The target is a MerR family transcriptional regulator from Alphaproteobacteria.

Target sequence: MTEVTTVHVLVGISRLAEMTGSTARALRHYEDAGLVRPHRTAAGVRQFTPAQCDLVAMIVRLRRCDLPLDVIRSLLTETCSDAERQTRLQAVLNERAQDLERKLKLVTATLKEAA

Starting minibinder: MSEELTKRFAELEERIKNMSDEERFKNIEEMIRKFNKKHGQSSEVAERVLETFYEYFYEYVERGEDFGLFMFLFRLRMLQILSQ

Predicted complex (target, then binder):
Amino acid sequence: MTEVTTVHVLVGISRLAEMTGSTARALRHYEDAGLVRPHRTAAGVRQFTPAQCDLVAMIVRLRRCDLPLDVIRSLLTETCSDAERQTRLQAVLNERAQDLERKLKLVTATLKEAA
Amino acid sequence: MSEELTKRFAELEERIKNMSDEERFKNIEEMIRKFNKKHGQSSEVAERVLETFYEYFYEYVERGEDFGLFMFLFRLRMLQILSQ
Repeated sequence: MTEVTTVHVLVGISRLAEMTGSTARALRHYEDAGLVRPHRTAAGVRQFTPAQCDLVAMIVRLRRCDLPLDVIRSLLTETCSDAERQTRLQAVLNERAQDLERKLKLVTATLKEAA
Repeated sequence: MSEELTKRFAELEERIKNMSDEERFKNIEEMIRKFNKKHGQSSEVAERVLETFYEYFYEYVERGEDFGLFMFLFRLRMLQILSQ
């Protein structure tokens, strides 16, 4: 993975979408959902800090794990300690992995029936 | 290293959770410097970690962000920097 070298530089929405493998539309949706609050220039252009870029990267990754947006919002916006957040992240991902395993078994069984 | 860093962050956060932001800053900075020295980090990597901490901490304070979320995001970023 290419190292992020932008220090003290605010990032625009198109660049952030490229960096995270997402789309500007998705990033605007995350802002509308209250997951991130980028700064705005006088012209209204979104500017993300380095911390906000990392937050968005985590959101995108969790969405790729097929986690519901409500679950992601709860995990990332509720007040709690780092340790509590890590524990909740692990629990959520474990549950999701079990869900995906069950779905894989169903798909596999359905495939056999179609043969 | 990931498990050691995670353990150090958990111990640190418990110790400083009722401190002011000024005291939190001093304690986190001290932990970072000691960790980097113990693990022989290059001056370039050590500076990058500290600069990242300063950026994240100022944003956390200025925006009134959740302290636990700041700790979570910074720890993940620090791991990324240290692992290359």

All structures and changes in binding described here were predicted by computation, and none was measured.

The first step was D66T, in a binder loop, and predicted affinity fell. Asp66 had formed a hydrogen bond with the target's Thr79 and a salt bridge with its Arg85. Threonine only grazed them, so losing the charge pair probably contributed. The start remained the running best.

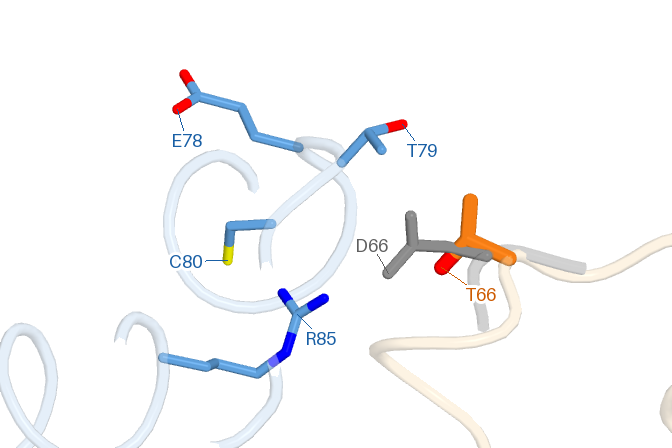
D66T near target Thr79 and Arg85, with the old side chain gray, the new one orange and target residues blue. The close-ups each come from a single predicted structure, whose polar contacts are dashed; some don't hold up in repeat predictions, and the text doesn't count them.

Next, F72Q in the binder's fourth helix lowered predicted affinity sharply. Phe72 had rested against the target's Met58, Arg85 and Leu89, and with glutamine the complex could not be modelled reliably. This largely greasy patch seems to need a nonpolar partner.

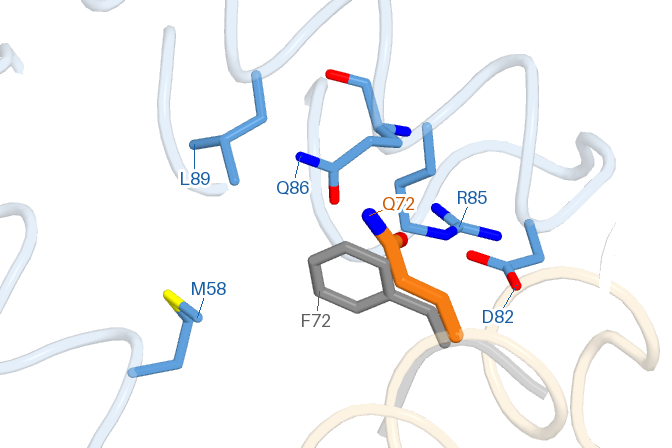
F72Q, laid onto the earlier pose, near target Met58, Arg85 and Leu89.

With Y56F, in the third helix, predicted affinity rose. The ring stayed against the target's Pro50 and Ala51 but gave up its hydrogen bond to Asp54. Perhaps that bond had not repaid the cost of stripping water from the hydroxyl. This became the running best.

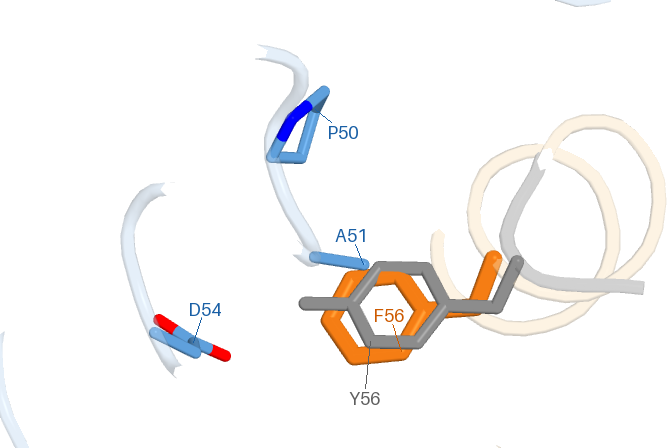
Y56F beside target Pro50, Ala51 and Asp54.

F72Y brought a steep fall in predicted affinity. Tyrosine lost phenylalanine's contacts with the target's Met58 and Leu89, lying instead against Asp82, Arg85 and Gln86. Even one hydroxyl appeared unwelcome on the hydrophobic patch.

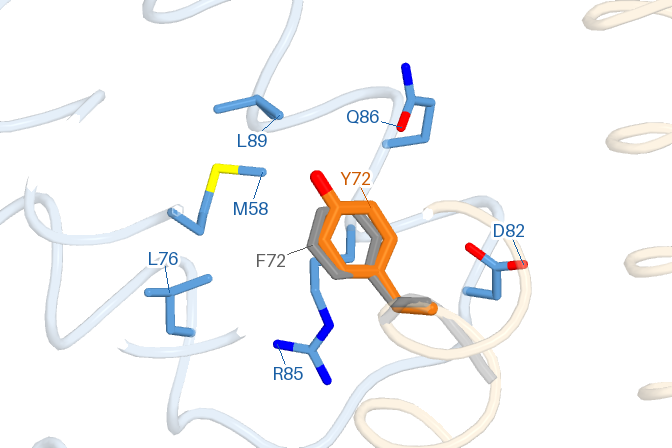
F72Y among target Met58, Asp82, Arg85, Gln86 and Leu89.

Predicted affinity rose with Y58S, in the third helix. Tyrosine had leaned on the target's His8, whereas serine merely brushed Val4. Meanwhile, binder Glu59 gained a hydrogen bond to target Gln52, and binder Arg63 gained contact with target Arg37. Removing the ring may have let the helix settle better. The mutation was carried forward.

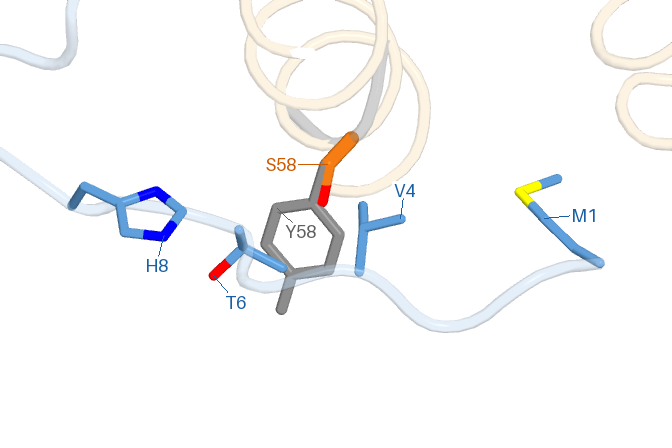
Y58S near target Val4, Thr6 and His8.

Back in the loop, D66E lowered predicted affinity. Glutamate kept both the contact with target Thr79 and the salt bridge to Arg85, while binder Val61 lost touch with target Met1. The local contacts do not explain the fall, but charge alone was apparently insufficient.

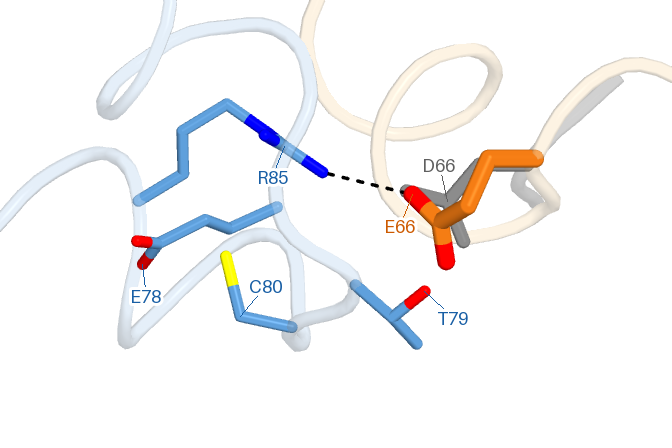
D66E beside target Thr79 and Arg85.

The next step combined F56T/L73N, and predicted affinity dropped steeply. Binder Phe56 had covered the target's Pro50, Ala51 and Asp54, and Leu73, in the fourth helix, had met target Leu55. The variant had no dependable placement. Trading hydrophobic side chains for polar ones probably hurt, though neither mutation was tested alone.

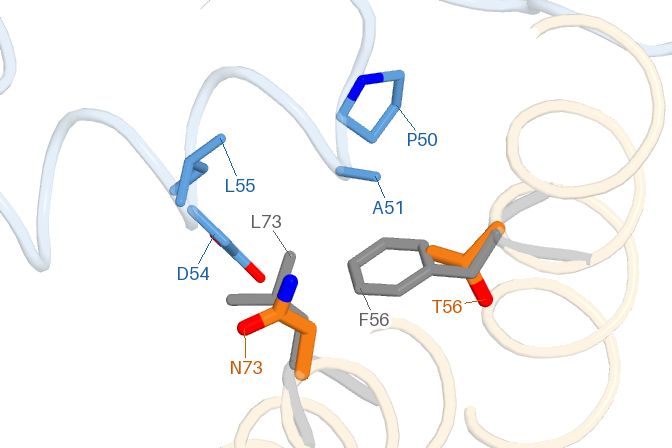
F56T/L73N, laid onto the earlier pose, near target Pro50, Ala51, Asp54 and Leu55.

E55Q/E59H, both in the third helix, raised predicted affinity. Glu55 had skimmed the target's Thr6, His8 and Pro50, while glutamine settled against Thr6. Glu59 had hydrogen-bonded to target His39 and Gln52; histidine instead bonded to Thr49 and lay against Ala51 and Gln52. This mostly uncharged surface may prefer neutral polar partners, although the credit cannot be divided. Both mutations entered the running best.

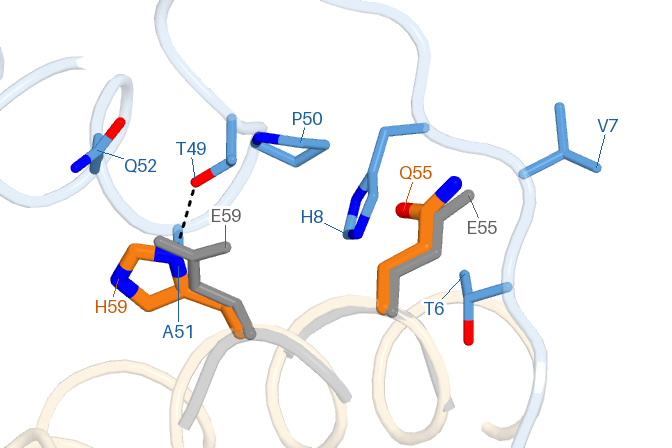
E55Q/E59H near target Thr6, Thr49, Ala51 and Gln52.

After E13I/E62D, predicted affinity was far lower. Glu13, in the first helix, had touched target Ser81 and hydrogen-bonded to the backbone of Asp82. Isoleucine touched Asp82 but could not make that bond. In the third helix, Asp62 lost glutamate's faint contact with target His8. The binder also shifted, and its Phe56, Met71 and Arg75 lost contacts. Either mutation could have been responsible.

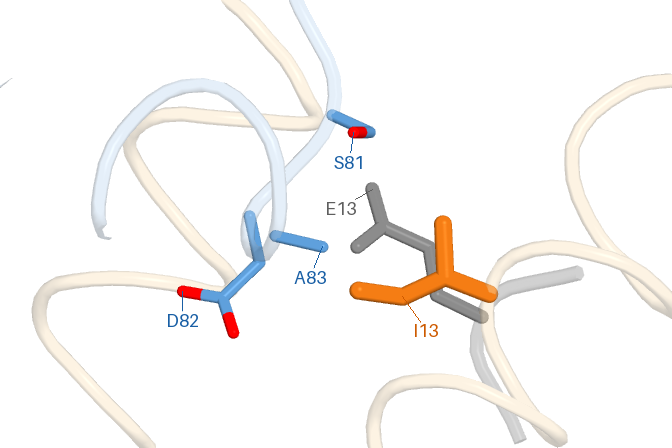
E13I beside target Ser81, Asp82 and Ala83.

F9Y, in the first helix, also sent predicted affinity sharply down. Phenylalanine had only grazed target Asp82, and tyrosine made no lasting contact. Farther away, binder His59 lost its hydrogen bond to target Thr49. The hydroxyl may have disturbed the binder's own packing.

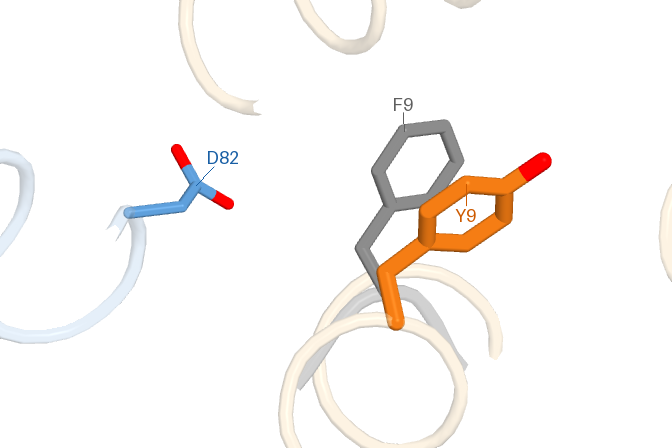
F9Y near target Asp82.

F72Y was then tried on the newer running best, and predicted affinity fell heavily again. Of phenylalanine's three target partners, tyrosine kept only a light touch on Met58, and binder Arg63 lost its hydrogen bond to target His39. The poor tolerance of a hydroxyl thus appeared in two backgrounds.

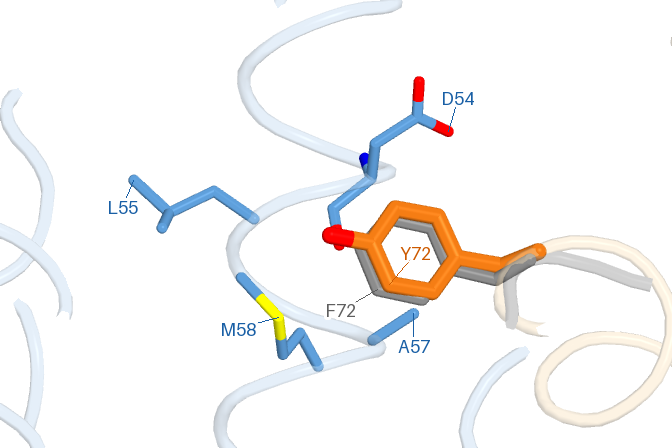
F72Y near target Leu55 and Met58, with the old binder laid onto the new pose.

A large loss of predicted affinity followed L73M/R77L, in the fourth helix. Leu73 had contacted target Leu55, and Arg77 had formed a salt bridge with target Asp54. No credible arrangement emerged for the variant. Leucine cannot pair with an acid, and flexible methionine may have fitted less snugly, but these effects were not separated.

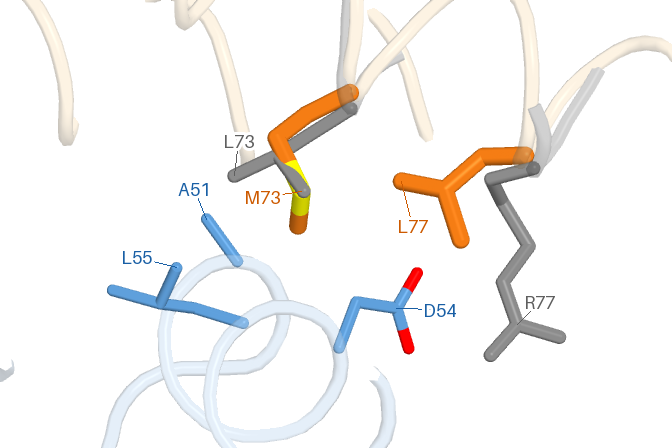
L73M/R77L, laid onto the earlier pose, near target Asp54 and Leu55.

With F57Q, in the third helix, predicted affinity fell steeply. Neither side chain had a persistent target contact, though binder Phe25 lost touch with target Val4. The interface explains little here; the ring may support the binder's fold.

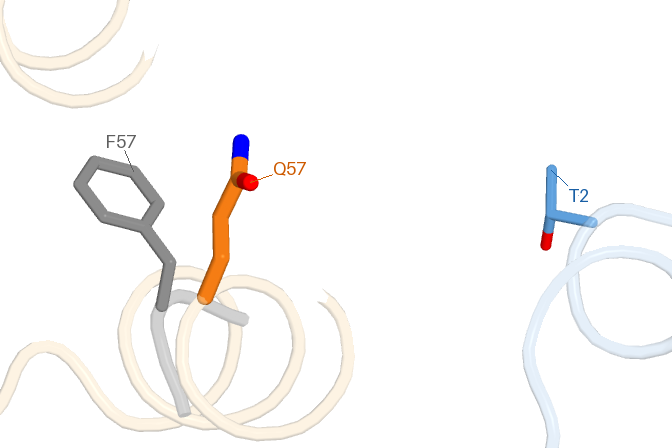
F57Q near target Thr2.

E13N/R63H cut predicted affinity severely. Asn13 lost the hydrogen bond to target Asp82's backbone and only brushed Ser81. Arg63, in the third helix, had reached both target His39 and the backbone of Arg37, whereas histidine held only His39. Each mutation removed a like-charge pairing, but the lost backbone bonds may together have mattered more.

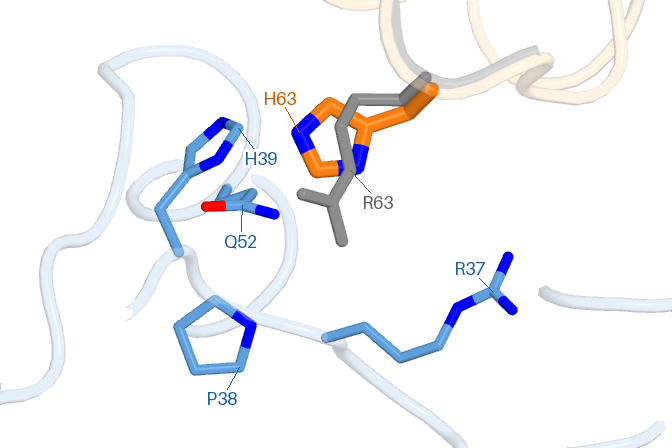
R63H beside target Arg37, Pro38 and His39.

For S58T/R77D, predicted affinity dropped a long way. Binder Ser58 had lightly touched target Val4, Thr6 and His8, and Arg77 had paired with target Asp54. The variant's position on the target was uncertain. Aspartate could repel Asp54, and branched threonine could strain the helix, so either might have contributed.

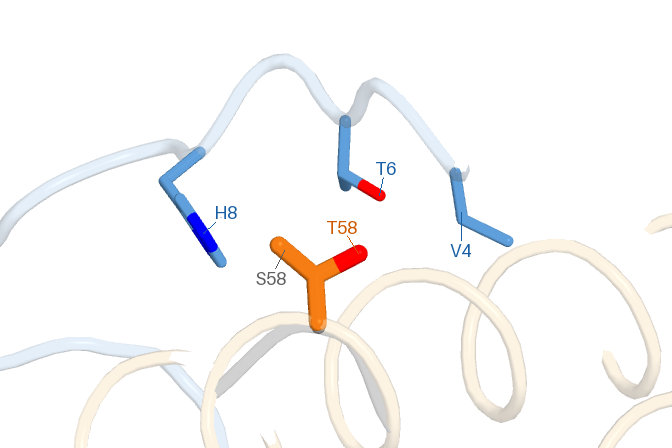
S58T, laid onto the earlier pose, near target Val4, Thr6 and His8.

D66S produced a large fall in predicted affinity. Aspartate's contacts with target Thr79 and Arg85 gave way to a complex that could not be placed with confidence. Alongside the threonine and glutamate results, this suggested that the loop needs both aspartate's charge and its short reach.

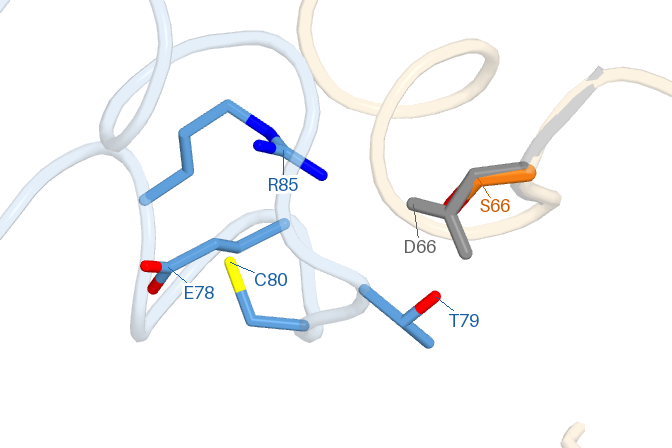
D66S, laid onto the earlier pose, near target Thr79 and Arg85.

Predicted affinity fell with F57Y, though less than with glutamine. Tyrosine reached target Met1, where phenylalanine had made no lasting contact, yet this brought no net benefit. Both results would fit a nonpolar ring serving the binder's own structure.

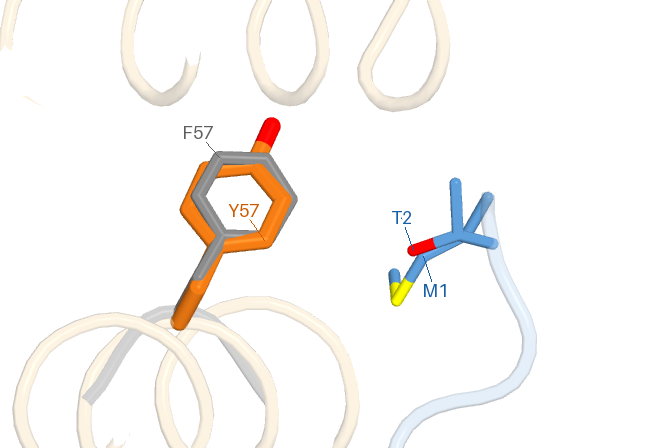
F57Y near target Met1 and Thr2.

The best design overall carried E55Q/Y56F/Y58S/E59H. Its predicted affinity was far above that of the start, and its interface was modelled with confidence.

Final minibinder: MSEELTKRFAELEERIKNMSDEERFKNIEEMIRKFNKKHGQSSEVAERVLETFYQFFSHYVERGEDFGLFMFLFRLRMLQILSQ

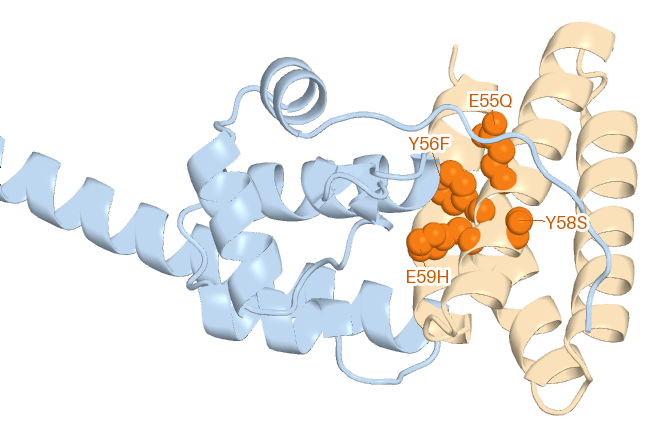
The final complex, with the target pale blue, the binder pale orange and side chains that differ from the start as orange spheres.

For this target, the predictions favor a hydrophobic center: phenylalanine at binder position 72 against target Met58, Arg85 and Leu89, phenylalanine at 56 over Pro50 and Ala51, and probably leucine at 73 against Leu55.

Around it, they favor binder Asp66 paired with target Arg85. Binder Arg77 facing target Asp54, Arg63 reaching Arg37 and His39, and Glu13 bonded to Asp82's backbone also look worth keeping, although these were changed only in pairs. Binder Arg75 engaged target Asp82 and Gln86 but was never mutated. Along the third helix, the predictions favor a small serine at 58, with Gln55 and His59 together facing the target's Thr6 and Thr49.

They argue against polar groups at binder position 72, against swapping the short acid at 66 for a longer or neutral residue, and against replacing Phe9 or Phe57 with more polar side chains, even though those two rings hardly meet the target.